# Substitutions in a minibinder against acyl carrier protein

The target is acyl carrier protein: MSQEAILEKVRSIVTEQLSVEAGEVKPESSFQNDLGADSLDTVELVMALEEAFDIEIPDEAAEGITTVGDAVKYIEDKQA

The starting minibinder is: SEVEERFERGESPAEIERYMVRSYRRVLRQRRERRRELGRDGDDEDEREIRRLRRRREYYRRENARFVARERARRAAAQQ

In silico complex, binder last:
């Protein structure tokens, strides 16, 4: 998938999981600081991304995913 | 509990948060695997563990806020 296509899919998942507006979901948006997620919400979000993209996100990688852009980058790297 | 023991030993809020996140992910992954293998909706043990971990996070969050407040007061008193 292209990076833009990955971003659109991530945005859809984030808006659903965190009950936010799509316009709030930008590459620089922090899940916890900007989108209102707590640390357990981010666990559920990461698992939703694993399901949606059919990938594995180990604990160490998940700890580095703090923004929407981080998630997109990781997914892009794992799908290539 | 492990969370309470780590808190009382003086582990940083970040270290305790990391432990809770990893524990929560582990339980959610176990639930996902059971659902994939057995087709079952909800295992009582999994759901009980999930509720326990969420309750532990609420307790820790409350105690962490008290800890931060005490440290701010202590620093302010030391600085006059």
């Amino acid at each position: 998938m292209s990076q833009e296509a990955i971003l659109e899919k991530v945005r859809s998942i984030v808006t659903e999981q965190l009950s936010v507006e799509a316009g709030e979901v930008k590459p620089e948006s922090s899940f916890q600081n900007d989108l209102g997620a707590d640390s357990l919400d981010t666990v559920e979000l990461v698992m939703a991304l694993e399901e949606a993209f059919d990938i594995e996100i180990p604990d160490e990688a998940a700890e580095g995913i703090t923004t929407v852009g981080d998630a997109v980058k990781y997914i892009e790297d794992k799908q290539a | 509990s492990e969370v309470e023991e780590r808190f009382e030993r003086g582990e940083s809020p970040a270290e305790i948060e990391r432990y809770m996140v990893r524990s929560y992910r582990r339980v959610l992954r176990q639930r996902r695997e059971r659902r994939r293998e057995l087709g079952r909706d909800g295992d009582d043990e999994d759901e009980r563990e999930i509720r326990r971990l969420r309750r532990r996070r609420e307790y820790y969050r409350r105690e962490n806020a008290r800890f931060v407040a005490r440290e701010r007061a202590r620093r302010a008193a030391a600085q006059q």

Every structure and effect described here comes from a computer prediction, not a measurement.

## 1. R18N, R22K, Y24W

With R18N, R22K and Y24W, the design is less likely to bind, by the model. Originally both arginines pair with target E63, R22 also reaches target D59, and Y24 lies against target L40, V43 and E44, hydrogen bonding to the last. Lost charge pairing or tryptophan's bulk could be responsible, but the mutant cannot be placed reliably.

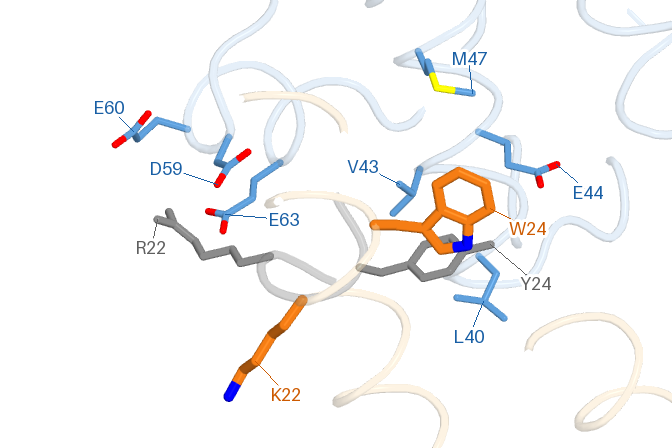
Y24W and R22K near target L40, V43, E44, D59 and E63, with old side chains gray, new ones orange and target residues blue. The close-ups each come from a single predicted structure, whose polar contacts are dashed; the text goes by what most predictions agree on, which may be fewer bonds.

## 2. R18H, V21N, R25N

Combining R18H, V21N and R25N gives a large predicted loss. In the starting design, V21 and R25 both cover target V43, while R18 and R25 form salt bridges to target E63 and D59, respectively. The new contacts are uncertain, though two polar asparagines are plausibly poor partners for a hydrophobic valine.

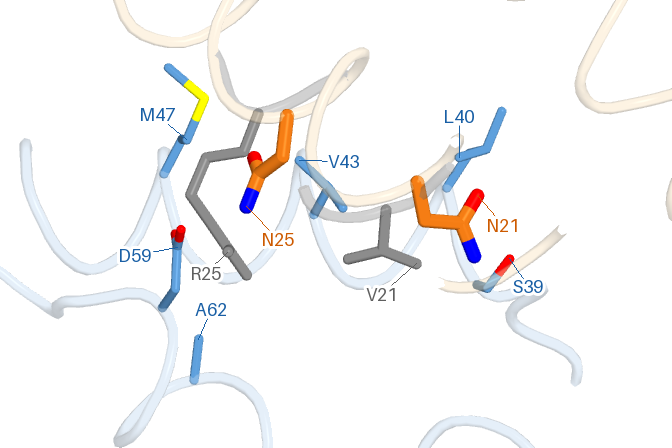
R25N and V21N, overlaid on the earlier pose, near target S39, V43 and D59.

## 3. L28Y

L28Y makes the modelled interaction weaker. The leucine, on binder helix 2, rests against target M47, a good nonpolar match. Tyrosine may be too large for that spot, although there is no dependable pose to confirm it.

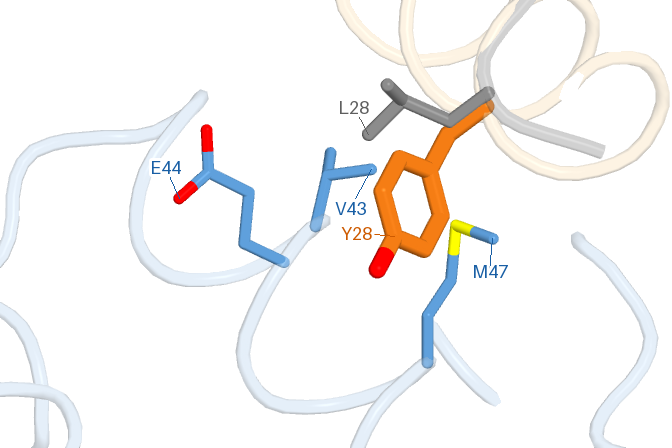
L28Y, superimposed on the earlier pose, beside target V43, E44 and M47.

## 4. R25L

R25L is expected to reduce affinity. The arginine does two jobs, touching target V43 and pairing its charged tip with target D59. Leucine can offer only nonpolar contact, which apparently does not compensate in this background. Its placement is unresolved.

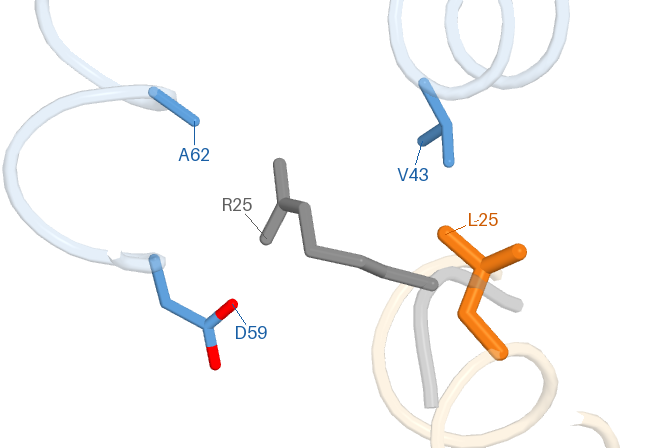
R25L, laid onto the earlier pose, with target V43, D59 and A62.

## 5. E17S, Y24P, R36A

The mutant carrying E17S, Y24P and R36A is much less likely to bind, by the model. E17 originally hydrogen bonds to target S39, Y24 covers target L40 and V43, and R36 pairs with target E51. No clear binding mode emerges. Proline may distort helix 2 besides removing the aromatic ring, but its share of the loss is not isolated.

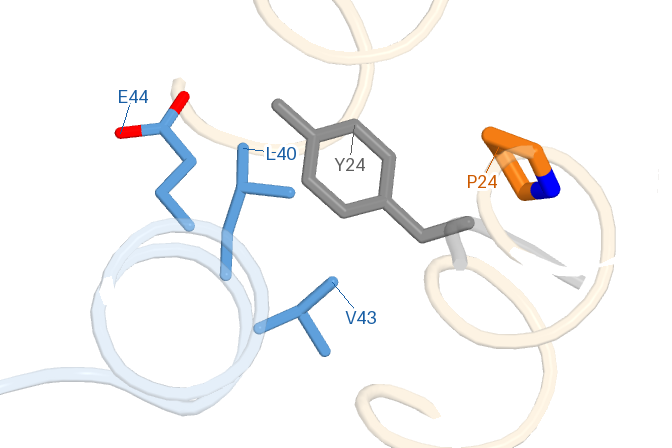
Y24P opposite target L40, V43 and E44.

## 6. E17M

A large predicted loss follows from E17M. The glutamate sits against target S39 and hydrogen bonds to it, a role methionine fills poorly. The mutant has no trustworthy pose, but as a single substitution it suggests that this polar contact matters.

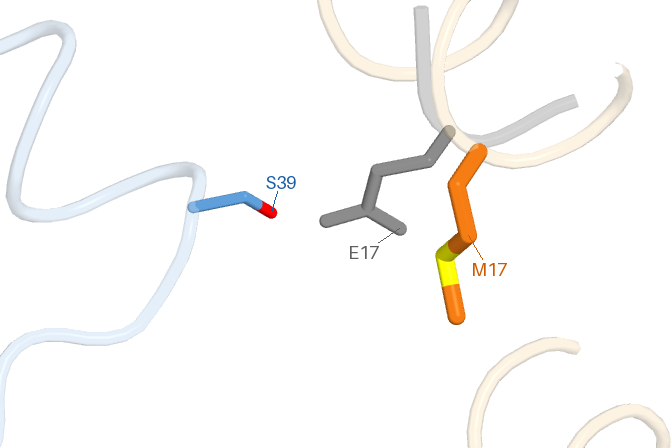
E17M, overlaid on the earlier pose, next to target S39.

## 7. R25K, R32K, R54N

With R25K, R32K and R54N, the modelled interaction gets much weaker. All three arginines pair with target acids: R25 with D59, R32 with E50 and E51, and R54, on helix 3, with E44. The replacements' contacts are unknown. Lysine keeps the charge, so the cause could be the loss of arginine's broad hydrogen-bonding tip, the missing charge at binder position 54, or both.

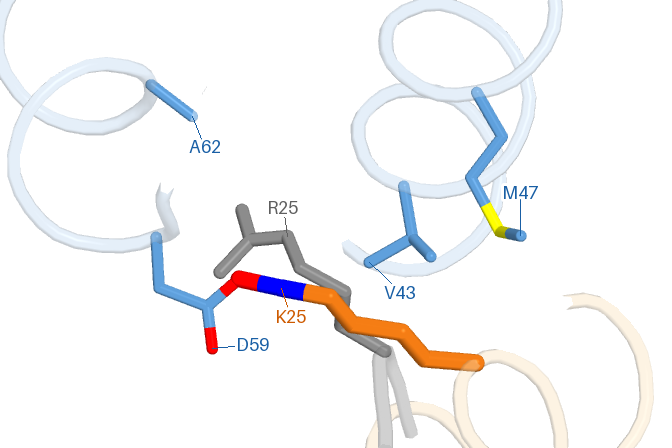
R25K among target V43, M47, D59 and A62.

## 8. R18Q, M20F, R32G

Together, R18Q, M20F and R32G are expected to reduce affinity. M20 only grazes target L40, whereas R18 pairs with target E63, and R32 lies along target M47 while bridging to E50 and E51. Glycine cannot replace those side-chain contacts and tends to loosen helices, but without a reliable pose the three effects remain entangled.

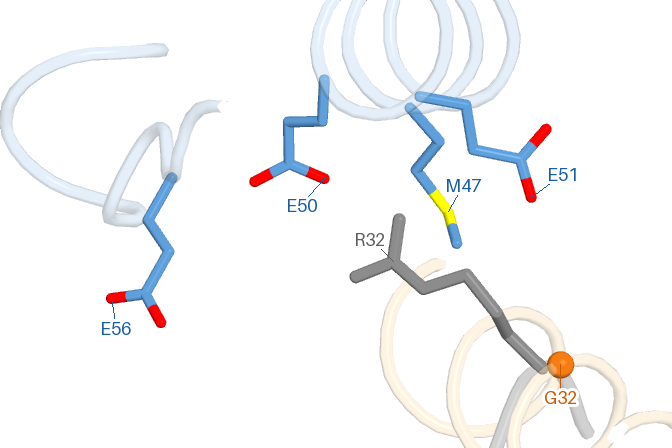
R32G near target M47, E50 and E51.

## 9. E17V, Y24Q, L28I, R32E

E17V, Y24Q, L28I and R32E produce a large predicted loss. The original residues run along helix 2, meeting the target from S39 through M47 to E51. The mutant's arrangement is uncertain. Possible causes include valine's inability to make a side-chain hydrogen bond with target S39 and repulsion between the new glutamate and target E50 and E51.

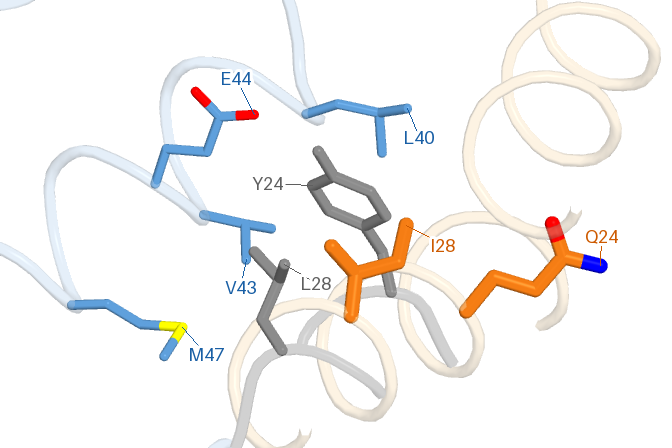
Y24Q and L28I, superimposed on the earlier pose, facing target L40, V43, E44 and M47.

## 10. R25L, R31I, Y59R

R25L, R31I and Y59R produce a predicted gain, and this mutant replaces the starting design as the current lead. L25 gives up the salt bridge to target D59 and sits on target V43 and M47. Binder R61 gains salt bridges to target D41 and E44, while R18 and R22 lose theirs to target E63.

Neither binder position 31 nor 59 touches the target consistently, before or after. Since R25L alone is a predicted loss, one or both must contribute, perhaps by altering how the helices sit. The contacts do not reveal the mechanism.

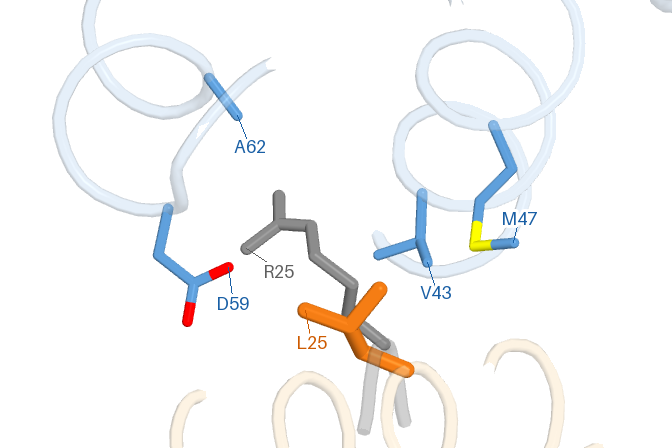
R25L beside target V43, M47, D59 and A62.

## 11. R29E

R29E leaves the design far less likely to bind, by the model. In the current lead, R29 touches target M47 and pairs with target D59. Reversing the charge probably turns attraction into repulsion on this acidic surface, and no convincing pose is found.

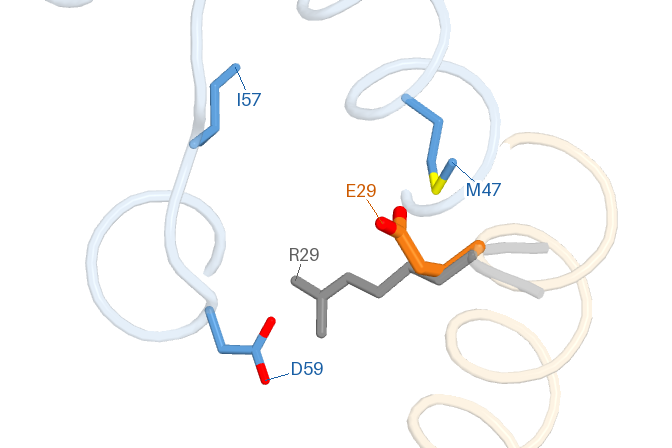
R29E, laid onto the earlier pose, near target M47, I57 and D59.

## 12. V21A

V21A leaves predicted binding essentially unchanged and is not carried forward. Valine rests on target V43, whereas alanine just brushes target S39, L40 and V43. The extra bulk appears to contribute little in this background.

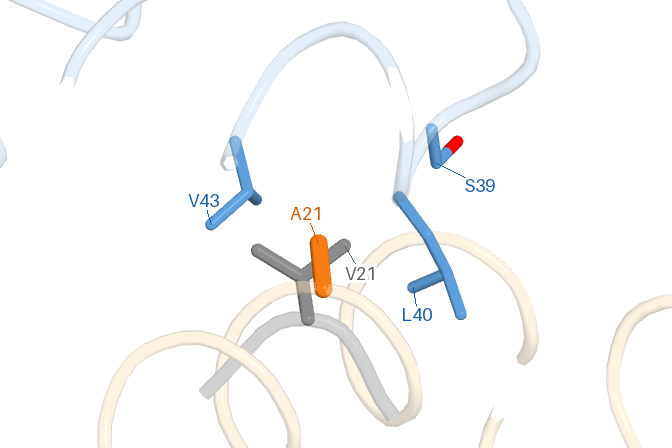
V21A opposite target S39, L40 and V43.

## 13. E17V, R36M, R57M, N64H

The combination of E17V, R36M, R57M and N64H is expected to reduce affinity sharply. In the current lead, E17 and N64 hydrogen bond to target S39 and D38, respectively, R57 pairs with target E44, and R36 has no stable partner. The mutant cannot be positioned with confidence. The result echoes E17M, though any of the four could contribute.

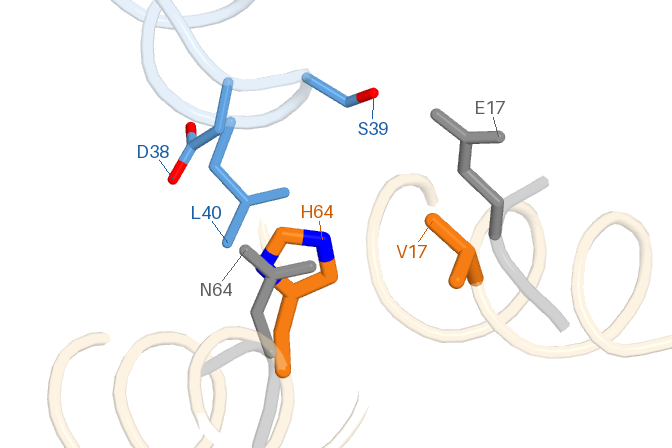
N64H and E17V, overlaid on the earlier pose, by target D38, S39 and L40.

## 14. N64L

N64L makes the modelled interaction stronger and joins the current lead. This helix 3 position trades a hydrogen bond with target D38 for contact with target S39, while staying against L40. Leucine is plausibly a better match for that hydrophobic neighbor. Elsewhere, binder R22 regains a salt bridge to target D59, while Y24 and L28 lose contact with target E44.

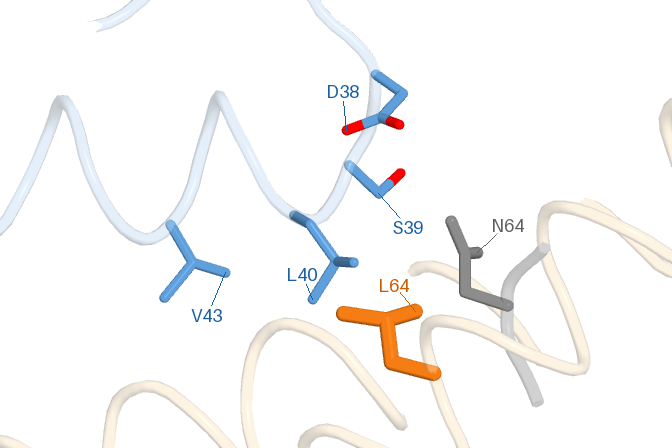
N64L with target D38, S39, L40 and V43.

## 15. L25I

L25I brings a predicted loss, so leucine stays. Both isomers touch target V43, V46 and M47, so the local contacts do not explain the difference. Isoleucine's branch near the backbone might shift the fit: binder R18 and R22 stop resting against target E63 and D59, although Y24 recovers its hydrogen bond to target E44.

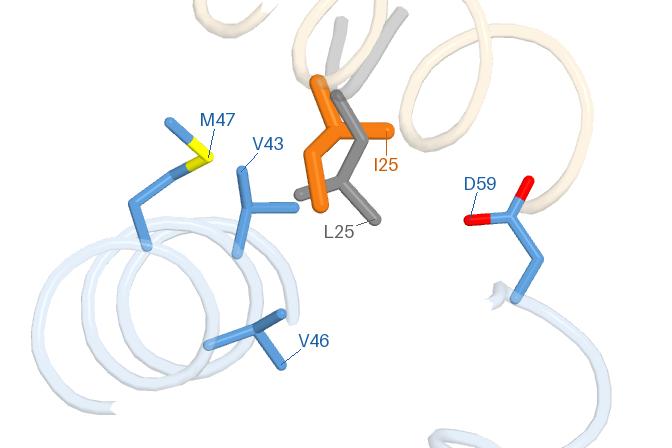
L25I near target V43, V46, M47 and D59.

## 16. L25N, L64A, V68L

With L25N, L64A and V68L, binding is much less likely, by the model. N25 keeps target V43 and hydrogen bonds to target D59, but no longer reaches V46 or M47. A64 retains only target L40, and L68 loses the valine's contact with target D38. Reduced nonpolar coverage probably outweighs the new hydrogen bond.

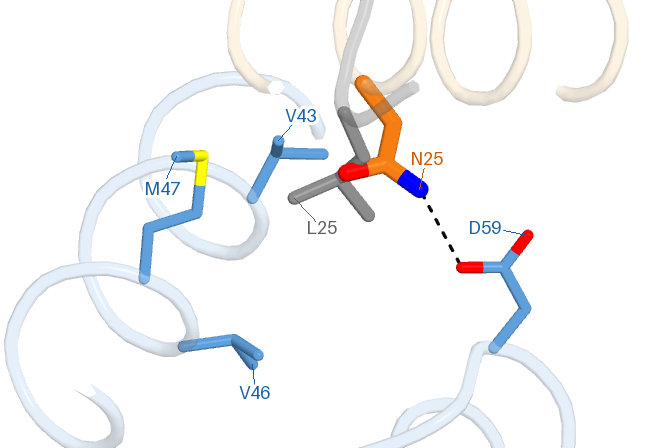
L25N alongside target V43, V46, M47 and D59.

## 17. Y24F, L25Q, R61N, L64F

The modelled interaction gets far weaker with Y24F, L25Q, R61N and L64F. In the current lead, Y24, L25 and L64 together cover target L40, V43, V46 and M47, and R61 pairs with target E44. Added polarity, lost charge or crowding could each matter, and there is no reliable pose to distinguish them.

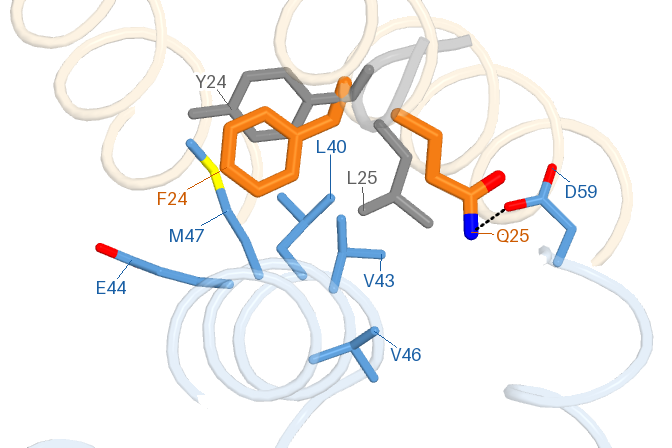
L25Q and Y24F facing target L40, V43, E44, V46 and M47.

## 18. E17D, L25F, L28Q, R32N

E17D, L25F, L28Q and R32N add up to a predicted loss. D17 preserves the hydrogen bond to target S39, and Q28 still touches target M47. F25 keeps target V43 and V46 but exchanges M47 for D59, while N32 loses the salt bridge to target E50. Binder R22 also parts from target D59, so reduced charge pairing is one plausible explanation.

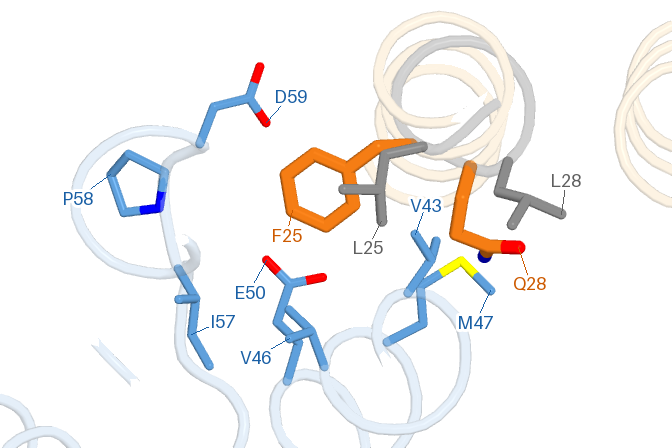
L25F and L28Q near target V43, V46, M47, E50 and D59.

## 19. E17D, V21A, R54Q, V68I

E17D, V21A, R54Q and V68I are expected to enhance affinity, and all four are kept. D17 maintains the hydrogen bond to target S39, A21 makes only glancing contact, and binder position 54 has no steady partner before or after. I68 reaches target L40 as well as D38, and binder Y24 again hydrogen bonds to target E44. Fuller coverage of target L40 may help, but no mutant tests V68I alone.

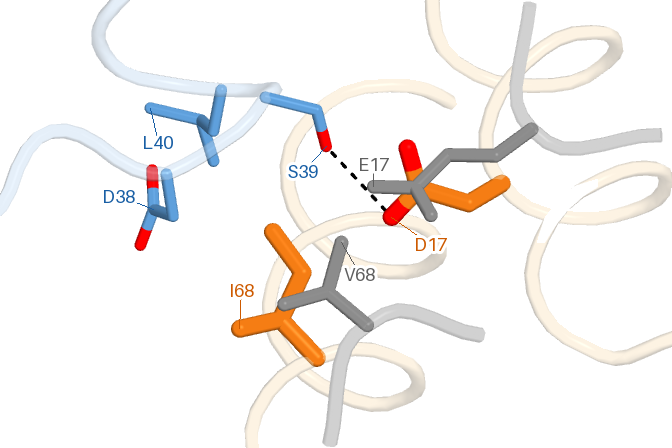
V68I and E17D beside target D38, S39 and L40.

## The resulting design and what the target favors

The best design overall carries E17D, V21A, R25L, R31I, R54Q, Y59R, N64L and V68I. By the model, it is far more likely to bind than the starting design, and its interface is predicted with confidence.

Its sequence is: SEVEERFERGESPAEIDRYMARSYLRVLRQIRERRRELGRDGDDEDEREIRRLQRRRERYRRELARFIARERARRAAAQQ

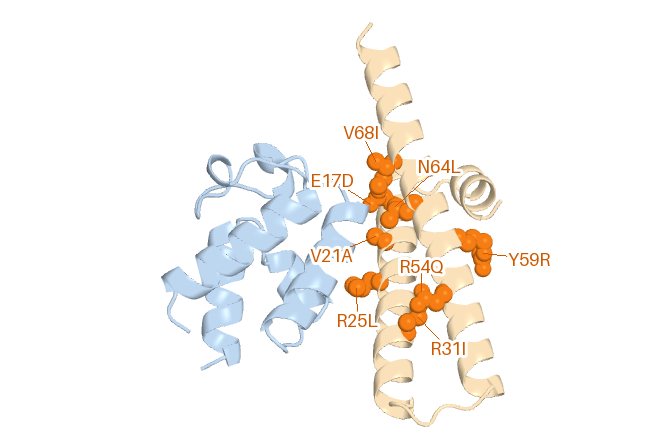
The final complex, with the target pale blue, the binder pale orange and side chains that differ from the start as orange spheres.

The predictions favor nonpolar coverage of target L40, V43 and M47. Binder Y24, L25 and L28 supply it from helix 2, with Y24 also hydrogen bonding to target E44, and L64 and I68 close around target L40 from helix 3. Shape and context both count: leucine is preferred to isoleucine at binder position 25, yet it improves on arginine only in company with R31I and Y59R. Position 21 can be as small as alanine.

Around that patch, the predictions favor positive side chains facing the target's acids. In the final design, binder R18 pairs with target E63, R29 with target E50 and D59, R32 with target E50, R36 with target E51, R61 with target E44, and R72 with target D38. Binder position 17 instead suits a hydrogen-bond acceptor for target S39, either aspartate or glutamate.

The clearest things to avoid in the binder, by these predictions, are a hydrophobic residue at 17, a negative charge at 29 and tyrosine at 28. With less certainty, because they appear only in combined mutants, the same goes for polar amides at 25, replacing R32, and proline or glycine within helix 2.